Editing a minibinder against a DUF3368 domain-containing protein from Cyanophyceae

Target sequence: MIIVSDTSPITSLAAIGQLDLLRQLYSKILIPEAVYQELTGTATLVPGSSEVKTLEWIEVRQVTNRPLIVTLLEQQLDEGQRPNS

Starting binder: SSYKVEKIPVSDNRYVIILRRSNGNPVLTGVATKDKDGKYHFEIIYASSDDDDDDEISMISFAADLLSKPPDEKTLDKVIKAVEEMFNYAFGRR

Backbone model:
């Protein structure tokens, strides 16, 4: 599972027809609400805008005042599991 | 194209991977080392971007993240191709 914190990875992968690579590698990706709004809220259609609206494996999360990575690591790791040590 | 990714075999279990601009300057260099399960572990040696290019810095960071999930060789090749194409799409007209 990966957080995509910028629009450029999504727009570029979608434009080259490789956005599905993220599903293949990570099964699900998370994007902050700000990234979603940048992709979908412009008058100009950009690559990836319809995909983030429709693909179920692209999840939009609101990020208020804490890093989304920290939230996801807390959910992923559960107490007592650690990637190192 | 403006960007190319090279996969350079340096031993049976190791590749050097270099993302370069059209002028030959390296943007991201690292070493992918194969473990006993056939998964490649990527270690960054060098990363650099032009001054004031926050979009390129962000894309370099994303490319490094893609390479950090230890892939088998087939998946490594898919990631390398995608990284090259992403950079050319996003920055190839600069």
């Amino acid at each position: 599972m990966i957080i995509v914190s910028d629009t450029s990875p999504i727009t570029s992968l979608a434009a080259i027809g490789q956005l599905d690579l993220l599903r293949q590698l990570y099964s699900k990706i998370l994007i902050p609400e700000a990234v979603y709004q940048e992709l979908t809220g412009t008058a100009t259609l950009v690559p990836g805008s319809s995909e983030v609206k429709t693909l179920e494996w692209i999840e939009v999360r609101q990020v208020t005042n804490r890093p989304l990575i920290v939230t996801l690591l807390e959910q992923q790791l559960d107490e007592g599991q650690r990637p190192n040590s | 194209s403006s960007y190319k990714v090279e996969k350079i075999p340096v031993s049976d279990n190791r590749y050097v991977i270099i993302l370069r601009r059209s002028n030959g300057n390296p943007v991201l260099t690292g070493v992918a080392t194969k473990d006993k399960d056939g998964k490649y572990h990527f270690e960054i040696i060098y990363a650099s971007s032009d001054d004031d290019d926050d979009d390129e810095i962000s894309m370099i960071s994303f490319a490094a993240d893609l390479l950090s999930k230890p892939p088998d060789e087939k998946t490594l090749d898919k990631v390398i191709k995608a990284v090259e194409e992403m950079f050319n799409y996003a920055f190839g007209r600069r």

Every structure and outcome here comes from computation, and no affinity has been measured.

1. Would the Val79→Glu mutant bind the target more weakly than the running best, for now the starting binder, or more strongly? Prediction: more weakly. The edit puts a negative charge in place of a small hydrophobic side chain in the binder's second helix. Neither design has a reliable modelled position on the target, so contacts cannot explain the drop.

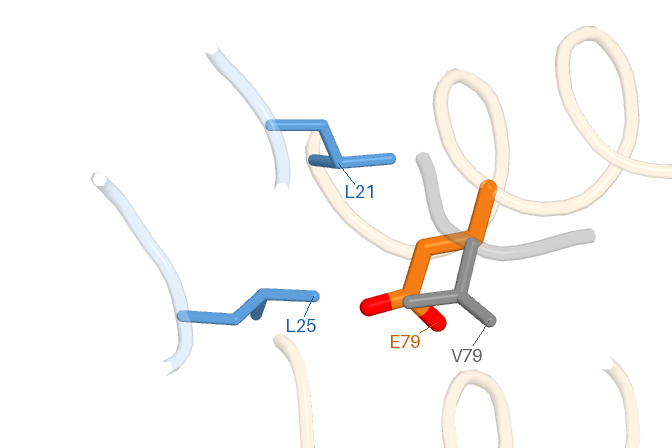
Val79→Glu near target Leu21 and Leu25, with the old side chain gray, the new one orange and target residues blue. In every panel, a dashed line is a polar contact in that particular model; the text goes by what most predictions agree on, which may be fewer bonds.

2. Does binding survive Tyr89→Lys intact? Prediction: no, it weakens. Late in the binder's second helix, a broad aromatic ring gives way to a flexible, positively charged chain. The binder's placement remains uncertain, so no particular lost contact can be blamed.

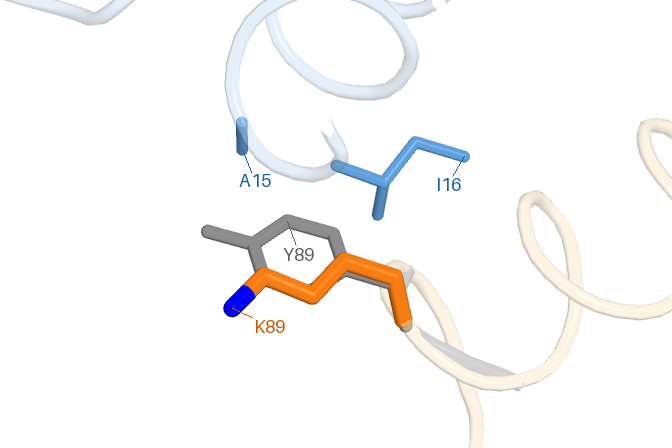
Tyr89→Lys near target Ala15 and Ile16, with the old binder laid onto the new pose.

3. Suppose Phe62→Val were present. Would this become a poorer binder of the target? Prediction: yes, a poorer one. Valine keeps this site in the binder's first helix hydrophobic, but it is shorter and less suited to helices. Without a dependable pose, the cause stays open.

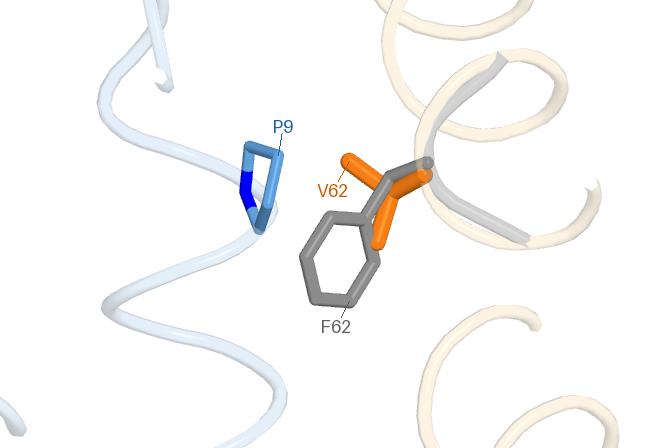
Phe62→Val near target Pro9, with the old binder laid onto the new pose.

4. Would the Phe62→Trp mutant bind more weakly than the running best, or more strongly? Prediction: more weakly. Tryptophan keeps the aromatic character and adds bulk, yet the binder still does not settle on the target. With both a smaller and a larger residue faring worse, phenylalanine's shape may matter.

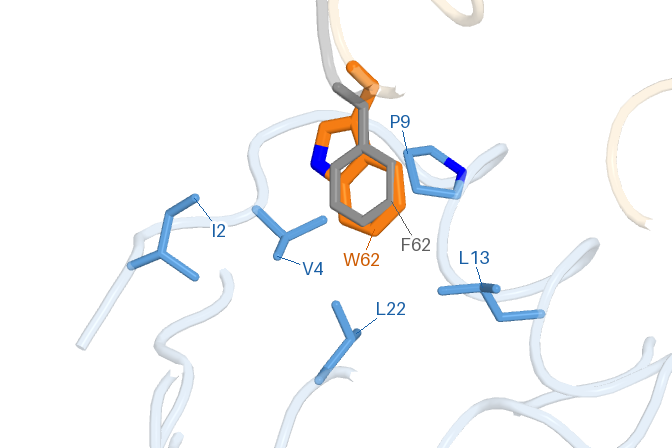
Phe62→Trp with target Ile2, Val4, Pro9, Leu13 and Leu22.

5. Does binding come through Leu66→Glu intact? Prediction: no, it weakens. One turn along the first helix from binder Phe62, a carboxylate replaces a hydrocarbon side chain. Such a charge is costly to bury, though the structures are too uncertain to show whether that happens here.

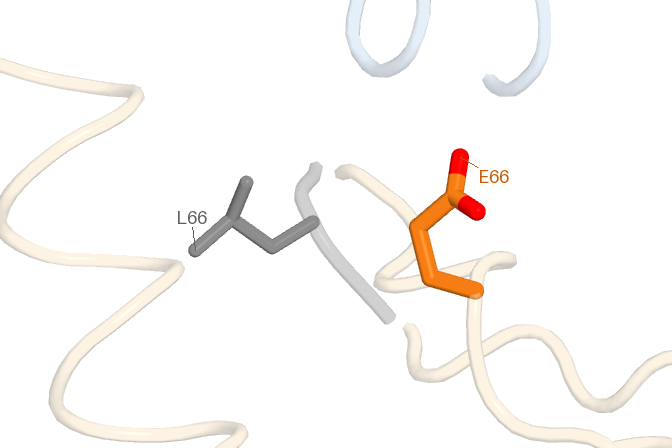
Leu66→Glu, with the old binder laid onto the new pose and no target residue close enough to draw.

6. Suppose Met59→Ala were present. Would the binder hold the target less well? Prediction: yes, less well. Alanine suits the binder's first helix but offers only a methyl group where methionine has a long, pliable chain. There are no trustworthy contacts to compare.

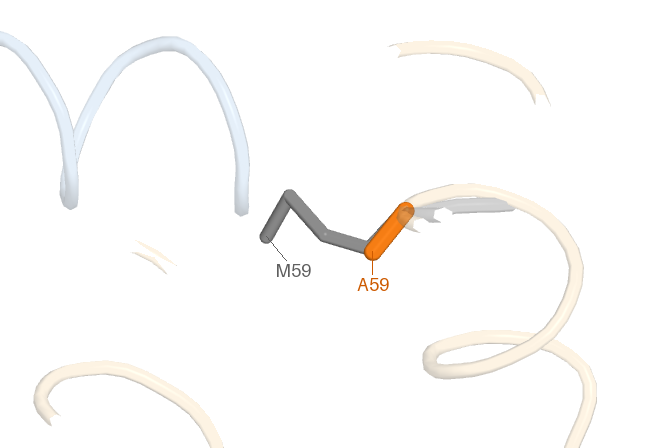
Met59→Ala, with the old binder laid onto the new pose and no target residue within drawing range.

7. Would the Tyr89→Leu mutant bind more weakly than the running best, or more strongly? Prediction: more weakly. Unlike lysine, leucine is uncharged, but it too lacks tyrosine's ring and hydroxyl. Either feature could be useful at this second-helix site, and the unresolved pose cannot tell them apart.

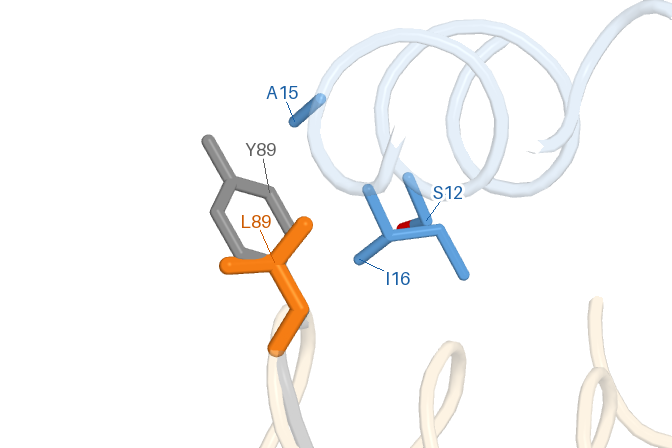
Tyr89→Leu near target Ser12, Ala15 and Ile16, with the old binder laid onto the new pose.

8. Does binding survive Met86→Phe intact? Prediction: no, it weakens. A rigid ring replaces a chain that can bend around its neighbours in the binder's second helix. Keeping the site hydrophobic appears not to be enough, although no reliable complex emerges to show why.

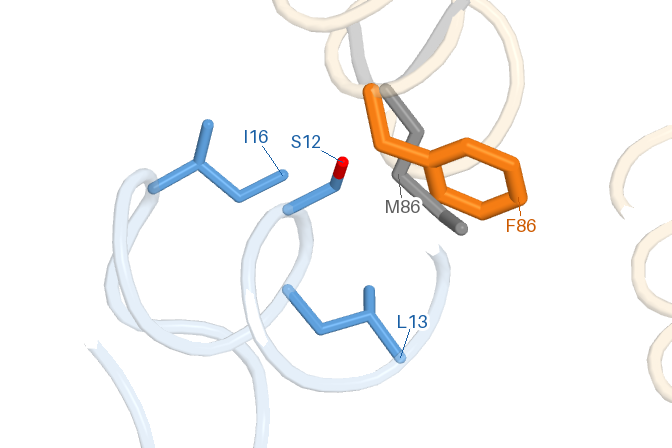
Met86→Phe near target Ser12, Leu13 and Ile16, with the old binder laid onto the new pose.

9. Suppose Val79→Phe were present. Would this become a poorer binder? Prediction: yes, a poorer one. The docking is again uncertain. Glutamate and phenylalanine differ in chemistry but are both larger than valine, which hints that this second-helix position prefers a compact side chain.

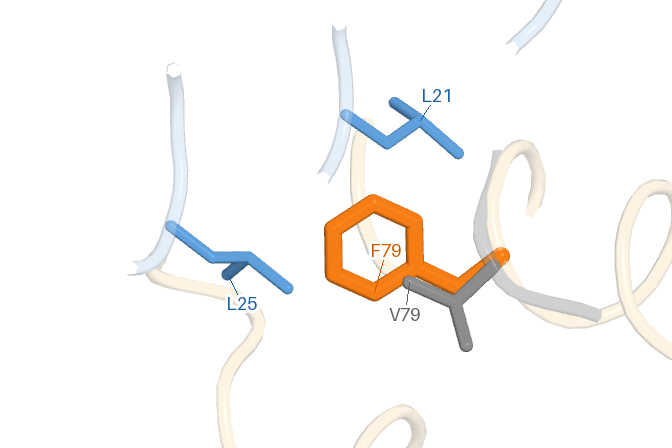
Val79→Phe near target Leu21 and Leu25, with the old binder laid onto the new pose.

10. Would the Phe62→Pro mutant bind more weakly than the running best, or more strongly? Prediction: more weakly. Proline removes the aromatic ring and cannot donate a backbone hydrogen bond within the binder's first helix. Either could hurt, but there is no credible pose to inspect.

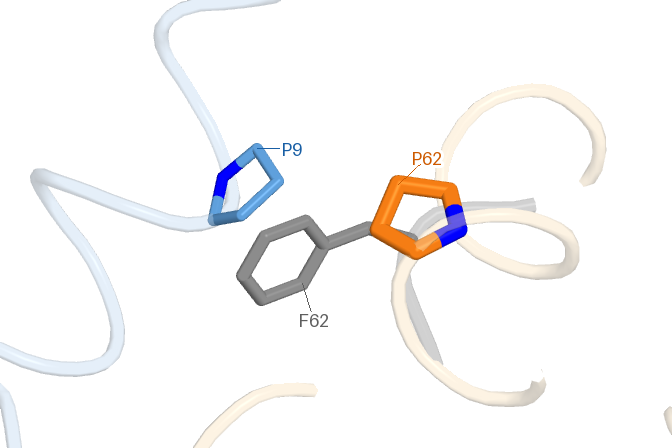
Phe62→Pro near target Pro9, with the old binder laid onto the new pose.

11. Does binding survive Phe62→Trp together with Glu85→Lys? Prediction: no, it weakens. This mutant enlarges a ring in the first helix and reverses a charge in the second, and its placement is still unclear. The tryptophan already fares poorly alone, so the lysine's own effect is unknown. The starting binder remains the running best.

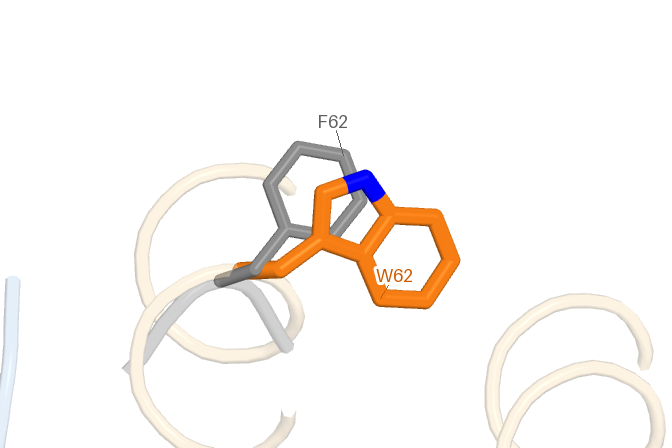
Phe62→Trp in the double mutant, with the old binder laid onto the new pose and no target residue near enough to draw.

12. Suppose Ala90→His were present. Would this become a poorer binder of the target? Prediction: no, a better one. The binder now takes up a well-defined position, with His90, late in its second helix, resting against target Ser8. Histidine reaches farther than alanine, and its polar ring plausibly suits a serine neighbour. The edit is kept, and this mutant becomes the running best.

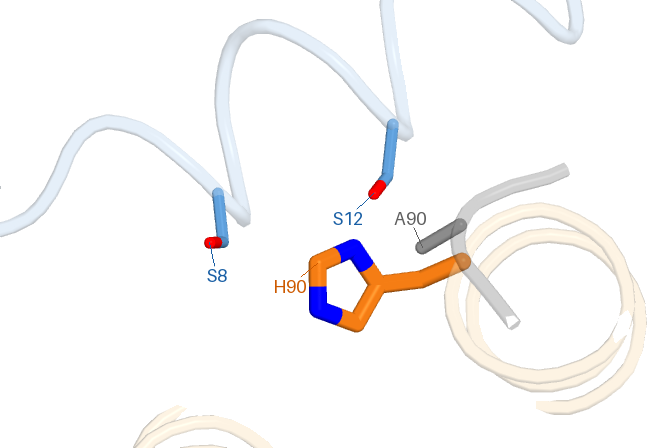
Ala90→His with target Ser8 and Ser12.

13. Would the Phe62→Lys mutant bind more weakly than the running best, or more strongly? Prediction: far more weakly. In the running best, binder Phe62 nestles against target Pro9, Leu13 and Leu22, and with lysine the defined pose is lost. This nonpolar patch probably wants a ring of just that size, which would also fit the earlier results with valine, tryptophan and proline.

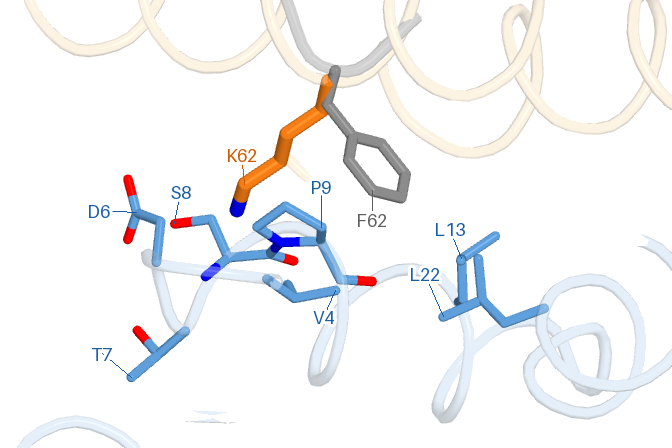
Phe62→Lys laid onto the earlier design's pose, among target residues including Val4, Pro9, Leu13 and Leu22.

14. Does binding survive Leu66→His intact? Prediction: no, it weakens greatly. Binder Leu66 only grazes target Leu22, Leu25 and Tyr26, yet with histidine the binder can no longer be placed reliably. Like glutamate before it, histidine brings polar atoms to a position that faces a mostly hydrophobic surface, a likely mismatch.

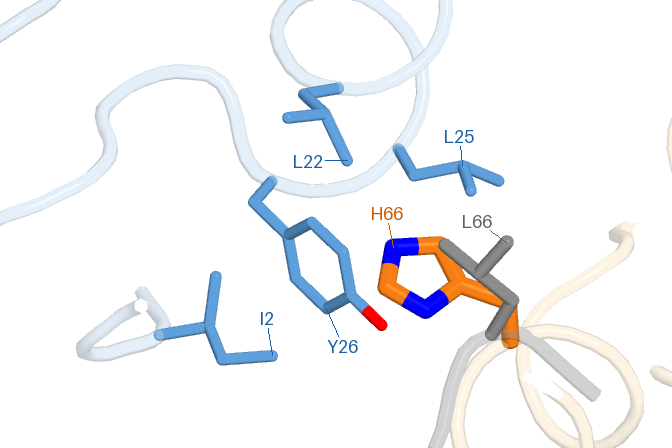
Leu66→His laid onto the earlier design's pose, with target Ile2, Leu22, Leu25 and Tyr26.

15. Suppose Leu66→Met were present. Would the binder hold the target less well? Prediction: no, far better. Where leucine makes only glancing contact, binder Met66 presses against target Leu21, Leu25 and Tyr26 and makes a backbone hydrogen bond with Tyr26. The pose shifts as well. Binder Phe62 trades target Leu13 for Ile2, and binder Asp65 now lies against target Tyr26 and hydrogen bonds to it. Methionine's longer, unbranched chain probably fills space that leucine cannot, while staying nonpolar. This mutant, which retains His90, becomes the running best.

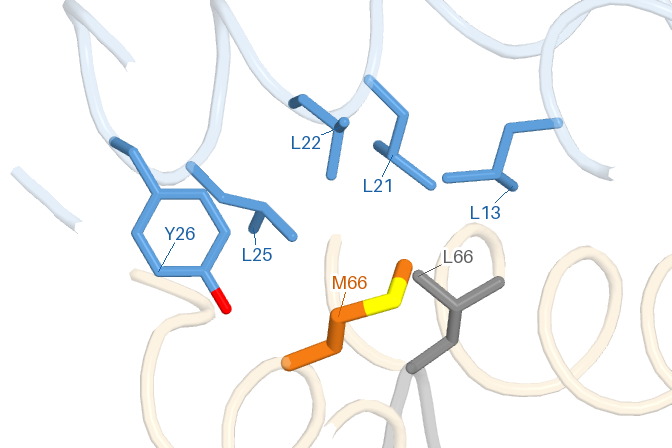
Leu66→Met with target Leu13, Leu21, Leu22, Leu25 and Tyr26.

16. Would the Met86→Gln mutant bind more weakly than the running best, or more strongly? Prediction: far more weakly. Binder Met86 lies against target Ser12 and Leu13. Glutamine keeps both contacts and adds a hydrogen bond to Ser12, but the pose moves and binder Met66 loses target Leu21. The new bond may not repay the cost of putting an amide beside a leucine. Taken with the phenylalanine result, this suggests a site that needs both flexibility and nonpolar character.

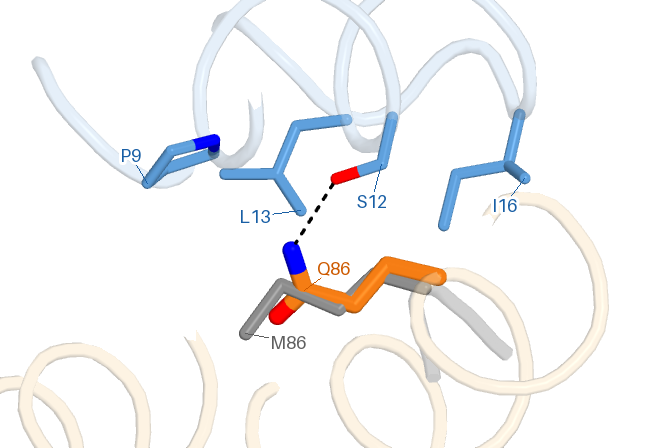
Met86→Gln with target Pro9, Ser12, Leu13 and Ile16.

17. Does binding come through Asp65→Leu intact? Prediction: no, it weakens. Both residues, in the binder's first helix, touch target Ile2 and Tyr26. Aspartate hydrogen bonds to Tyr26, whereas leucine manages such a bond only through backbone. Binder Phe62 also slips from target Ile2 back to Leu13. A polar side chain probably makes the better partner for the tyrosine.

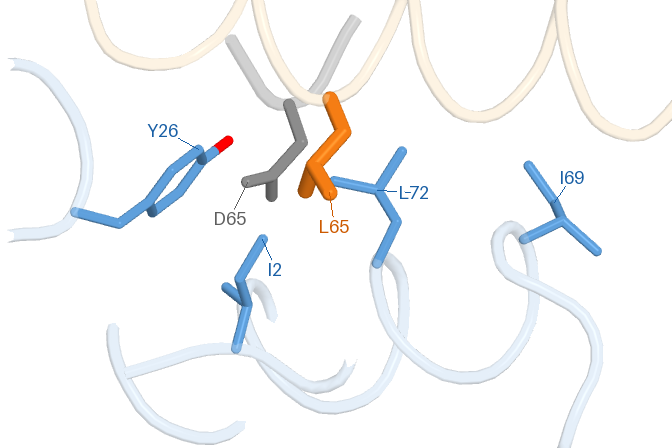
Asp65→Leu with target Ile2, Tyr26, Ile69 and Leu72.

18. Suppose Ala82→Trp were present. Would this become a poorer binder? Prediction: yes, a much poorer one. Binder Ala82, in the second helix, just brushes target Leu13, Ile16 and Leu21. With tryptophan there, the model no longer settles on a complex. The surroundings are hydrophobic, but the gap is probably too small for a double ring.

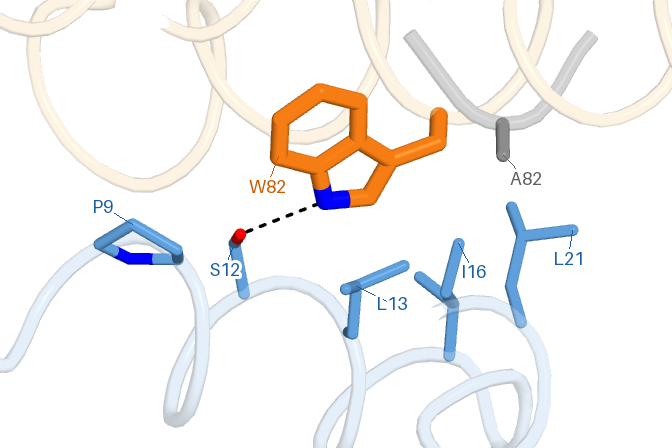
Ala82→Trp with target Pro9, Ser12, Leu13, Ile16 and Leu21.

19. Would a mutant with both Thr75→Leu and Ala82→Val bind more weakly than the running best, or more strongly? Prediction: more strongly. In the binder's second helix, Leu75 sits firmly against target Leu25, which threonine only skims, and Val82 fits against target Gln18 and Leu21. Binder Pro70, in a loop, also gains target Leu25, while binder Glu85 loses target Ile16 and binder Met86 loses target Ser12. Modestly larger hydrophobic side chains plausibly close gaps along the target's helical surface, but neither edit is tested alone, so the gain belongs to the pair. Both are kept.

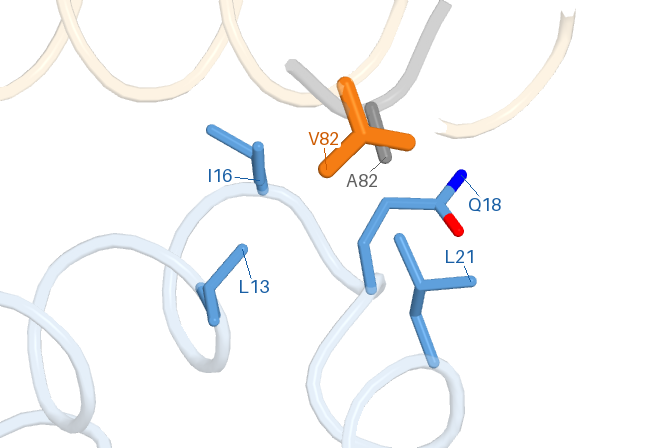
Ala82→Val in the double mutant, with target Leu13, Ile16, Gln18 and Leu21.

The best design overall carries Leu66→Met, Thr75→Leu, Ala82→Val and Ala90→His. It has a well-defined modelled interface and is predicted to bind far better than the starting binder.

Final binder: SSYKVEKIPVSDNRYVIILRRSNGNPVLTGVATKDKDGKYHFEIIYASSDDDDDDEISMISFAADMLSKPPDEKLLDKVIKVVEEMFNYHFGRR

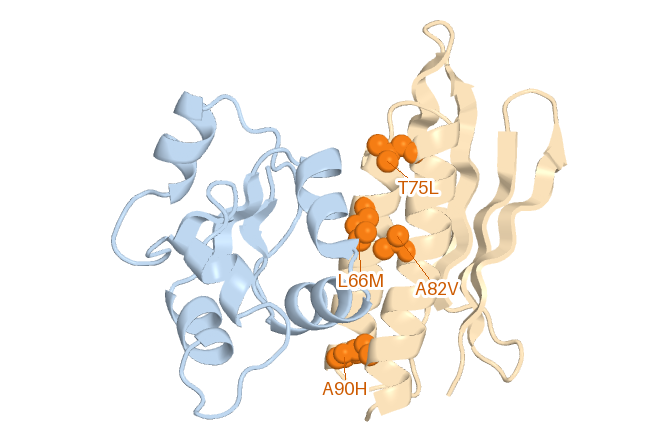
The whole final complex, with the target pale blue, the binder pale orange and the side chains that differ from the start as orange spheres.

The predictions favor two binder helices that cover the target's hydrophobic surface with closely sized side chains. In the first helix, they favor phenylalanine at 62, against target Ile2, Val4, Pro9 and Leu22, and flexible methionines at 59, against target Ser8 and Pro9, and at 66, against target Leu21 and Leu25. In the second, they favor leucine at 75 and compact valines at 79 and 82, which between them cover target Gln18, Leu21 and Leu25. Farther along, they favor methionine at 86, on target Leu13, and tyrosine at 89, across target Ser12, Ala15 and Ile16.

Polar side chains are favored beside polar target groups: binder Asp65 hydrogen bonds to target Tyr26, and binder His90 meets target Ser8. Binder Ser58 hydrogen bonds to target Asp6, and binder Lys69, Pro70 and Lys78 add packing around target Leu21, Leu25 and Tyr26, though none of these four is tested by an edit.

The predictions argue against charged or polar side chains at binder positions 62, 66, 79 and 86, even when a hydrogen bond is gained. They also argue against adding bulk with rings at 62, 79, 82 and 86, trimming Met59 or Phe62, giving up the ring of Tyr89, or making Asp65 hydrophobic.